The target is a co-chaperone DjlA N-terminal domain-containing protein from Myxococcia.

Target sequence: MDVANKLAVCKVVAQAILSDAEITDEERAFLDKLMERYQLDPAQRREVLRRNVGDDPAELVRGIDDPGARETTLRELARAVATDGVLAAAEEQLLARVADALGIPREKVEDLIADAVLES

Starting nanobody, numbered sequentially like the target: EVQLVESGGGLVQPGGSLRLSCAASGYAVSDLAVGWYRQAPGKGREFVAAIRFTGGTTYADSVKGRFTISRDNSKNTVYLQMNSLRAEDTAVYYCAAVPRSQLGKAYWGQGTQVTVSS

The predicted pose of the binder on its target:
Amino acid sequence: MDVANKLAVCKVVAQAILSDAEITDEERAFLDKLMERYQLDPAQRREVLRRNVGDDPAELVRGIDDPGARETTLRELARAVATDGVLAAAEEQLLARVADALGIPREKVEDLIADAVLES
Amino acid sequence: EVQLVESGGGLVQPGGSLRLSCAASGYAVSDLAVGWYRQAPGKGREFVAAIRFTGGTTYADSVKGRFTISRDNSKNTVYLQMNSLRAEDTAVYYCAAVPRSQLGKAYWGQGTQVTVSS
Repeated sequence: MDVANKLAVCKVVAQAILSDAEITDEERAFLDKLMERYQLDPAQRREVLRRNVGDDPAELVRGIDDPGARETTLRELARAVATDGVLAAAEEQLLARVADALGIPREKVEDLIADAVLES
Repeated sequence: EVQLVESGGGLVQPGGSLRLSCAASGYAVSDLAVGWYRQAPGKGREFVAAIRFTGGTTYADSVKGRFTISRDNSKNTVYLQMNSLRAEDTAVYYCAAVPRSQLGKAYWGQGTQVTVSS
């Protein structure tokens, strides 16, 4: 996955967790580990963390064309928001909106969400 | 309200085999995404294997080729066949399920002990 797609994945995850009024240590640690796994430099990490609270994560995904990056985006987002084995209704609705914007088939979305809930 | 009951654990020698069962009630097993997890003393919970709503299976690298997850809809049960067992497979094994109609919540069994020892 190229660096532009890596940044896009991280921005979607960052938007989802940093817009939440109750960001947890686990959510922030997830994002930090993701950026480290993608080997983002300090300037790129600042770009990821630069979020406006009112922005919609589903709008950030419009520029992702690579099918692998689209699936990775939803997978990482689901993992980030399913903290502590619970996925709140608001996060489930967020995942649905992002999945629609990414064009991911419903049965795949169900599998990805279930994987994330089971892993958290 | 899915309920999960694990069974089939026990003491086994290295190289031996066990089959774990996860009997589900309250939902048809075909409408559950089911995973097996394990936890050794002093360690975090580790993913072992999963069978998804679509029937697709996934395995942790450490068990690939030795463990097989399967589903029997007529018995409403998910199995984990464990072959070529090693000492590092020693753990409490848990099954967990997510219902298709309730994706935001996982249900967990109480666990079954697997001990691989000479």

Every structure and every effect on binding described here is computed, not measured.

## Tyrosine in CDR3

What does p.Leu103Tyr do to the starting nanobody? The mutant comes out behind in the prediction. Leu103 rests against target Glu110 and Ile113; tyrosine keeps both and also reaches Glu92, while binder Tyr37 gains a hydrogen bond to the target's Leu118 backbone. These added contacts do not explain the setback, and the starting sequence remains the working design.

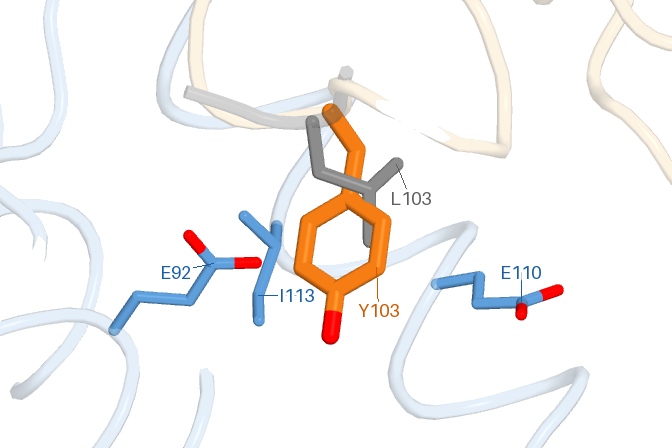
Position 103 in p.Leu103Tyr beside target Glu92, Glu110 and Ile113, with the old side chain gray, the new one orange and target residues blue. Only one of the repeated predictions is pictured each time, with dashes for its possible hydrogen bonds; the discussion ignores those that don't recur across predictions.

## Two loops together

How does p.Ala50Leu + p.Arg52Lys + p.Leu103Tyr + p.Gly104Asp fare? Predicted affinity rises, making this the working design. In CDR2, Leu50 reaches target Asp115 and Leu118, where alanine had no steady contact, and Lys52 preserves the salt bridge to Asp115.

The pose shifts, and the backbone hydrogen bond to target Leu87 passes from binder position 104 to Tyr103, which now lies against Leu87, Glu92 and Ile113. Binder Tyr37 bonds to the target's Leu118 backbone, and binder Phe47 meets target Glu119. No single mutation can take the credit, though tyrosine's earlier showing suggests that its value depends on context.

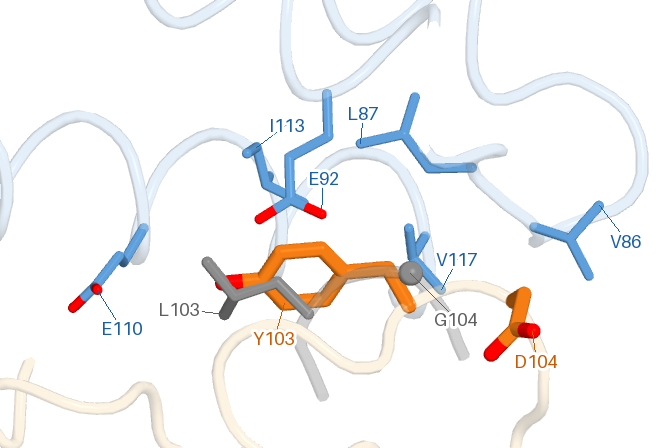
The p.Leu103Tyr and p.Gly104Asp sites near target Leu87, Glu92, Glu110 and Ile113.

## Isoleucine at 103

Can p.Tyr103Ile serve in this setting? It scores far below the working design, and the complex cannot be modelled reliably. Isoleucine is hydrophobic but shorter, and may not span target Leu87, Glu92 and Ile113 as the ring does.

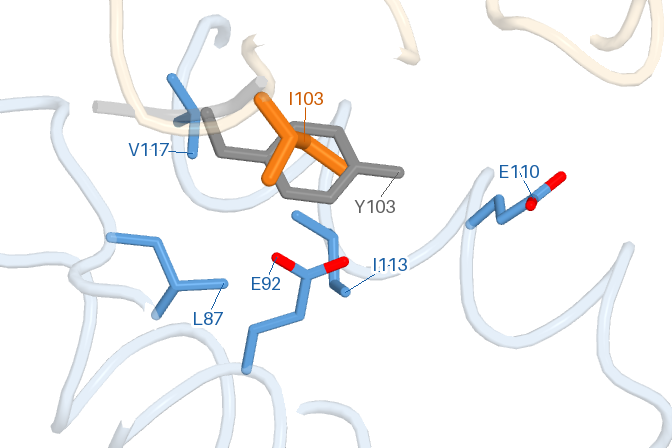
The p.Tyr103Ile mutant laid onto the earlier pose, near target Leu87, Glu92 and Ile113.

## Resizing CDR2 residues

What comes of p.Leu50Ala + p.Thr54Tyr? The pair is computed to be unfavorable. Ala50 loses target Asp115 and only grazes Leu118. Tyr54 gains a hydrogen bond to target Glu110 but gives up threonine's hydrogen bonding to Asp111. Either loss could be responsible.

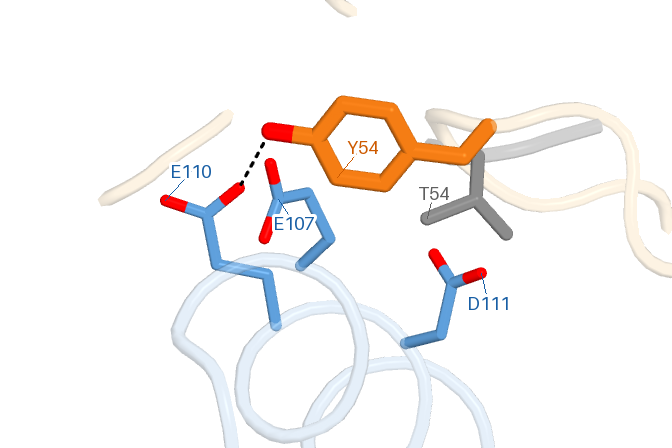
The p.Thr54Tyr site with target Glu107, Glu110 and Asp111.

## Leucine at 103

What if p.Tyr103Leu restores the original residue? The mutant is predicted to bind far more weakly, with no dependable pose. Leucine outdid tyrosine in the starting nanobody, so the shifted arrangement seems to rely on the ring lying along target Leu87 and Ile113.

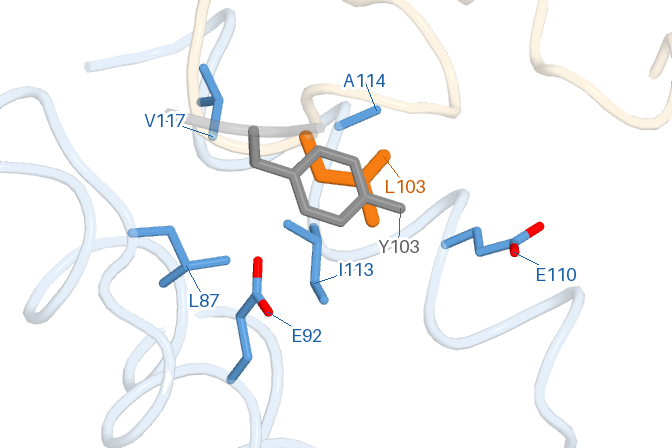
The p.Tyr103Leu site with target Leu87, Glu92 and Ile113.

## Nonpolar replacements

Where does p.Leu50Phe + p.Phe53Ile + p.Thr54Pro + p.Asp104Leu land? It comes out far behind in the prediction, its placement uncertain. Proline lacks both the hydroxyl and the backbone NH with which Thr54 can bond to target Asp111, and isoleucine removes a ring from target Glu110 and Ala114. The four effects cannot be separated.

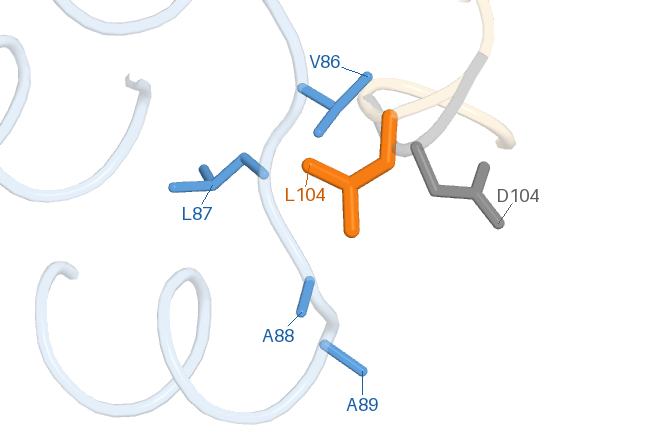
The p.Asp104Leu site laid onto the earlier pose, near target Val86 and Leu87.

## Moving charges

How about p.Leu50Phe + p.Lys52Asn + p.Ser101Asp + p.Tyr103Arg? Predicted affinity falls steeply, and no convincing complex emerges. Neutral Asn52 cannot keep the salt bridge to target Asp115, Asp101 would put negative charge near target Glu92 and Glu110, and the ring at binder position 103 is gone. Any of these might contribute.

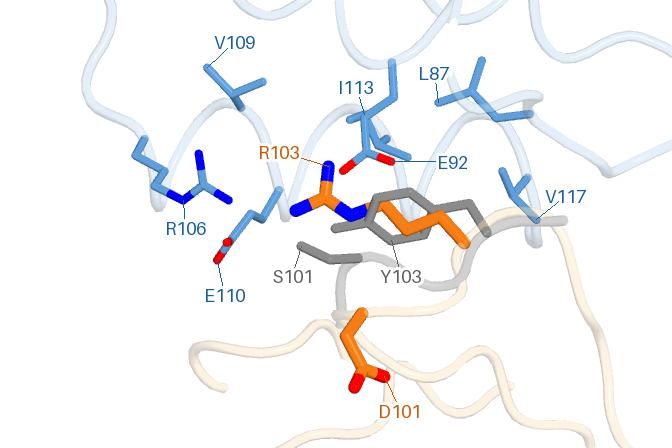
The p.Tyr103Arg and p.Ser101Asp sites laid onto the earlier pose, near target Glu92, Arg106, Glu110 and Ile113.

## An added hydroxyl

What is the effect of p.Phe53Tyr? The mutant scores below the working design. Both rings sit against target Glu110 and Ala114, and the backbone hydrogen bond to Asp111 survives. The contacts leave the difference unexplained, though the hydroxyl may shed water without finding a partner.

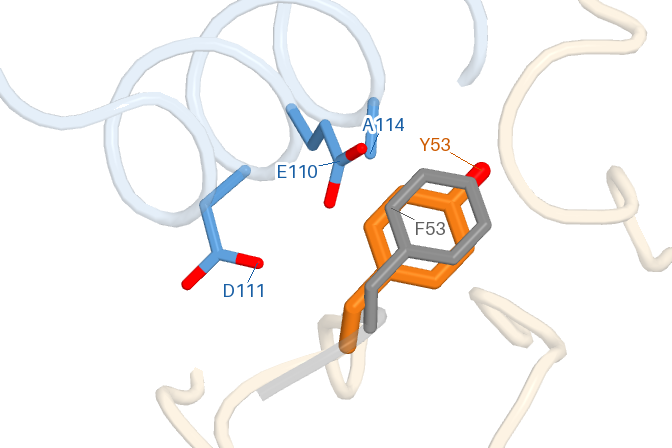
The p.Phe53Tyr site with target Glu110, Asp111 and Ala114.

## A side chain at 35

What happens with p.Gly35Leu in CDR1? It is computed to be strongly unfavorable, and the pose becomes unreliable. Gly35 just brushes target Leu118, so a bulky side chain may crowd that residue or disturb the nanobody's own packing.

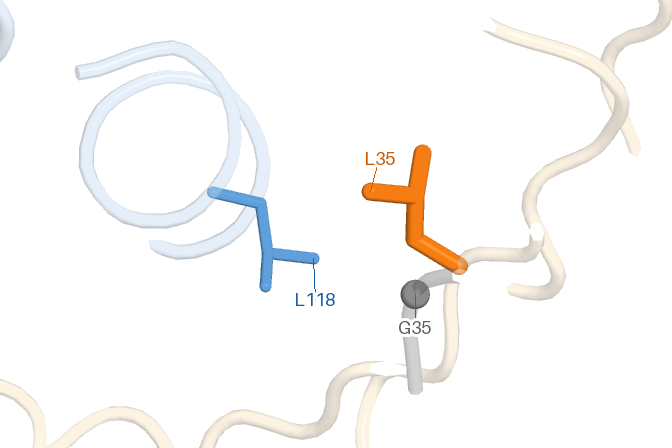
The p.Gly35Leu site beside target Leu118.

## Two asparagines

And p.Thr58Asn + p.Ala106Asn? This mutant is predicted to bind more tightly and becomes the working design. Thr58 hydrogen-bonds to target Asp115, whereas the longer Asn58 reaches both Asp115 and Glu119. Asn106 bonds to the target's Gly85 backbone, where alanine had no lasting contact. Amide hydrogen donors plausibly suit these oxygen-bearing partners, but neither mutation is tested alone. Meanwhile, binder Leu50 trades target Asp115 for Glu119.

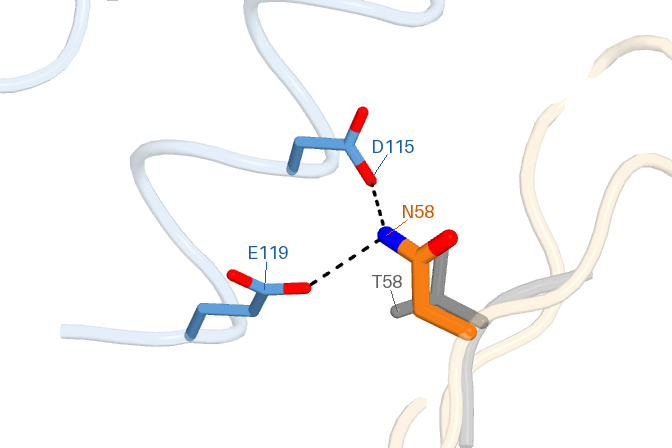
The p.Thr58Asn site with target Asp115 and Glu119.

## Replacing two lysines

What follows from p.Lys52Tyr + p.Lys105Ile? Predicted affinity drops sharply. Tyr52 offers target Asp115 a neutral hydrogen bond in place of a salt bridge, and neighboring binder Phe53 loses its hold on target Asp111 and Ala114. Binder position 105 only skims target Val86 either way. Position 52 is the likelier cause, although losing two positive charges may also matter against this acidic surface.

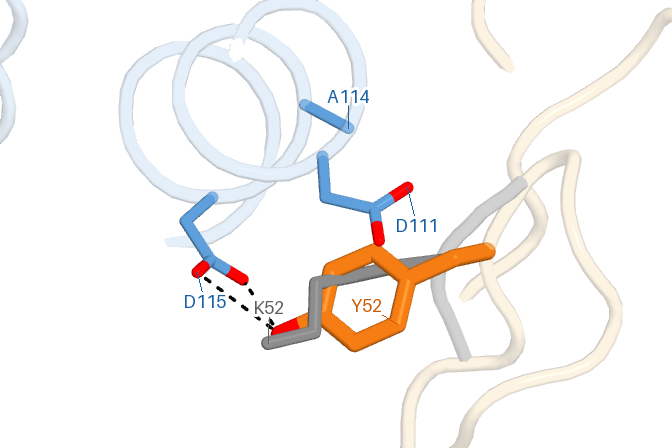
The p.Lys52Tyr site with target Asp111, Ala114 and Asp115.

## Small polar residues

How does p.Gly35Asn + p.Phe53Ser + p.Thr54Asn + p.Ser101Thr compare? It scores far below the working design, without a trustworthy pose. Serine cannot cover target Glu110 and Ala114 as phenylalanine does, and Asn35 adds bulk near target Leu118. The blame may be shared.

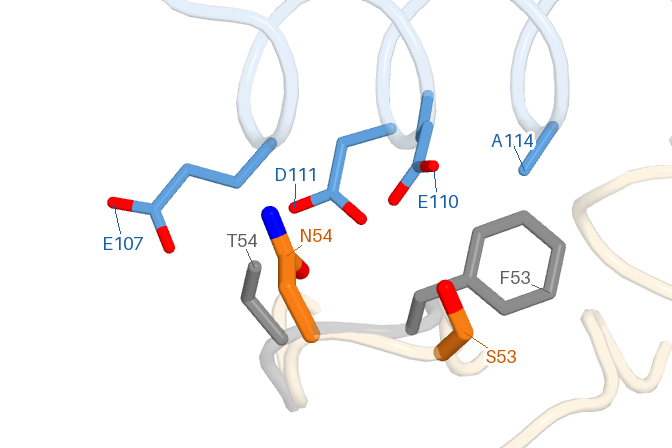
The p.Phe53Ser and p.Thr54Asn sites laid onto the earlier pose, near target Glu107, Glu110, Asp111 and Ala114.

## Asparagine at 53

What does p.Phe53Asn do alone? The mutant is predicted to bind much more weakly, and its position on the target is unresolved. A small polar amide is probably a poor substitute for a ring covering target Ala114 and the carbon stem of Glu110.

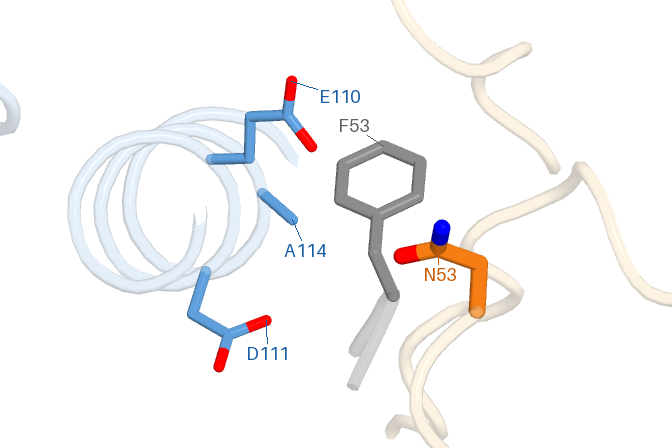
The p.Phe53Asn site with target Glu110, Asp111 and Ala114.

## Around target Glu110

What results from p.Phe53Ile + p.Arg100Tyr? The pair comes out far behind in the prediction, with no credible complex. In the working design, Phe53 leans on target Glu110 and Arg100 forms a salt bridge with it. Removing ring and charge together probably undermines that site.

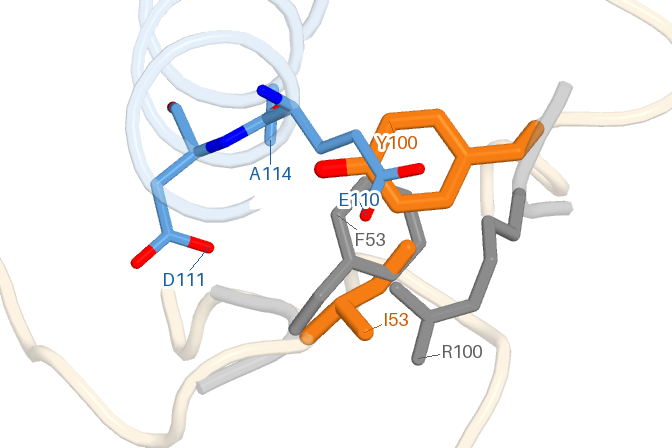
The p.Arg100Tyr and p.Phe53Ile sites laid onto the earlier pose, near target Glu110, Asp111 and Ala114.

## Two tyrosines

Where does p.Phe53Tyr + p.Asp104Tyr stand? Predicted affinity falls a long way, and the binding mode is uncertain. Tyr53 alone cost less in an earlier background, hinting that a ring at binder position 104, beside target Val86 and Leu87, adds to the penalty.

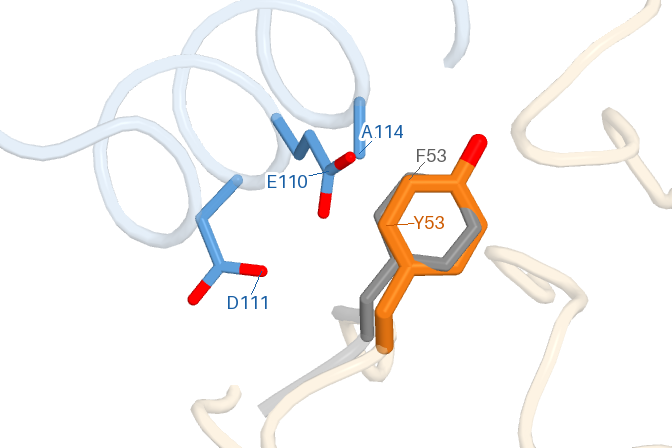
The p.Phe53Tyr site laid onto the earlier pose, near target Glu110, Asp111 and Ala114.

## Aspartate and glycine

What about p.Phe53Asp + p.Lys105Gly? The combination is computed to be highly unfavorable and yields no reliable placement. Asp53 would replace the ring with a negative charge beside target Glu110 and Asp111, inviting repulsion. Gly105 might also loosen CDR3.

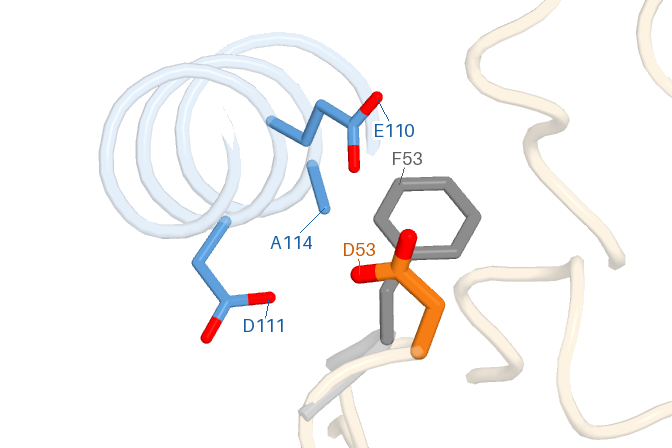
The p.Phe53Asp site laid onto the earlier pose, near target Glu110, Asp111 and Ala114.

## Branched side chains

How does p.Ala33Leu + p.Tyr103Val perform? It scores far below the working design, leaving the pose in doubt. Valine is shorter still than the isoleucine and leucine tried at 103. Ala33 in CDR1 lightly touches target Ala114 and Leu118, so leucine there might add crowding.

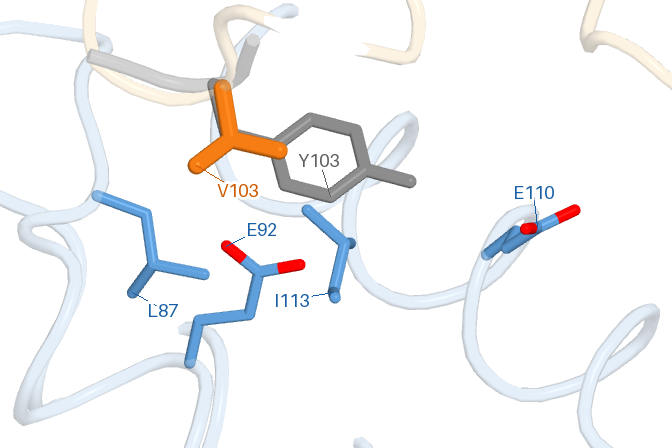
The p.Tyr103Val site laid onto the earlier pose, near target Leu87, Glu92 and Ile113.

## Aspartate at 103

What does p.Tyr103Asp bring? Binding is predicted to be far weaker, with no well-defined complex. A short carboxylate seems ill-suited both to nonpolar target Leu87 and Ile113 and to acidic Glu92.

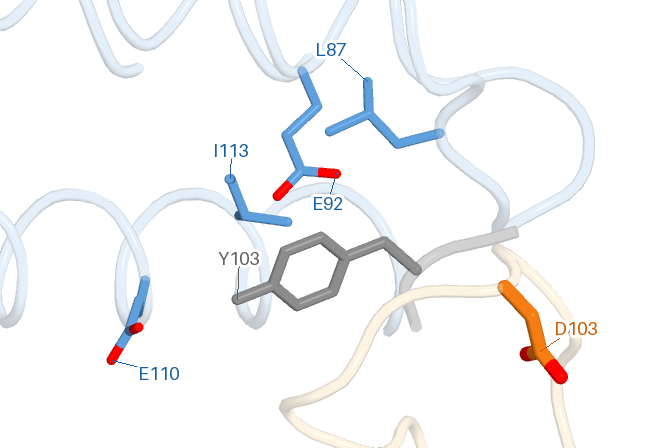
The p.Tyr103Asp mutant laid onto the earlier pose, near target Leu87, Glu92 and Ile113.

## Lysine at 56

What does p.Gly56Lys do in CDR2? The mutant comes out ahead in the prediction and becomes the working design. Glycine has no steady target contact, while lysine sits near the like-charged target Lys108, and binder Leu50 loses target Glu119. These contacts do not account for the gain; longer-range attraction to the acidic surface is one possibility.

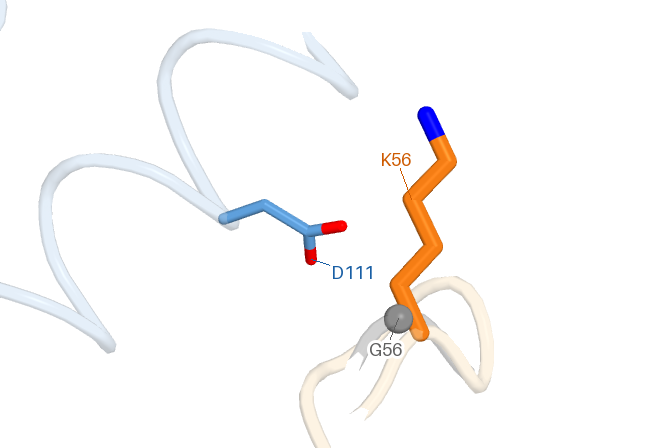
The p.Gly56Lys site with target Asp111.

## What the target wants

Which design is best overall? It carries p.Ala50Leu + p.Arg52Lys + p.Gly56Lys + p.Thr58Asn + p.Leu103Tyr + p.Gly104Asp + p.Ala106Asn, scores far above the start in the prediction, and has a confidently modelled interface.

Final sequence: EVQLVESGGGLVQPGGSLRLSCAASGYAVSDLAVGWYRQAPGKGREFVALIKFTGKTNYADSVKGRFTISRDNSKNTVYLQMNSLRAEDTAVYYCAAVPRSQYDKNYWGQGTQVTVSS

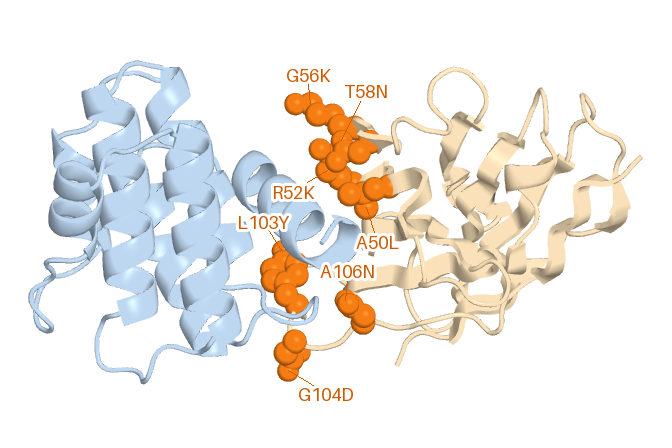
The whole final complex, with the target pale blue, the binder pale orange and side chains that differ from the start as orange spheres.

The predictions favor positive charges and hydrogen donors along the target's acidic helix: binder Arg100 at Glu110, Thr54 at Asp111, Lys52 at Asp115, and Asn58 at Asp115 and Glu119. Binder Lys56 is favored too, for less clear reasons.

They also favor two aromatic anchors: Phe53 over target Glu110 and Ala114 and, in the shifted pose, Tyr103 against target Leu87, Glu92 and Ile113. Binder Leu50 and Val98 supply nonpolar cover for target Leu118. Hydrogen bonds to the target's backbone complete the interface, from Tyr103 and Asp104 to Leu87, Asn106 to Gly85, and Tyr37 to Leu118.

The predictions argue against smaller or acidic replacements for either anchor, a hydroxyl on Phe53, bulk at binder position 35 and, on evidence from combined mutations only, loss of the positive charge at 52 or 100.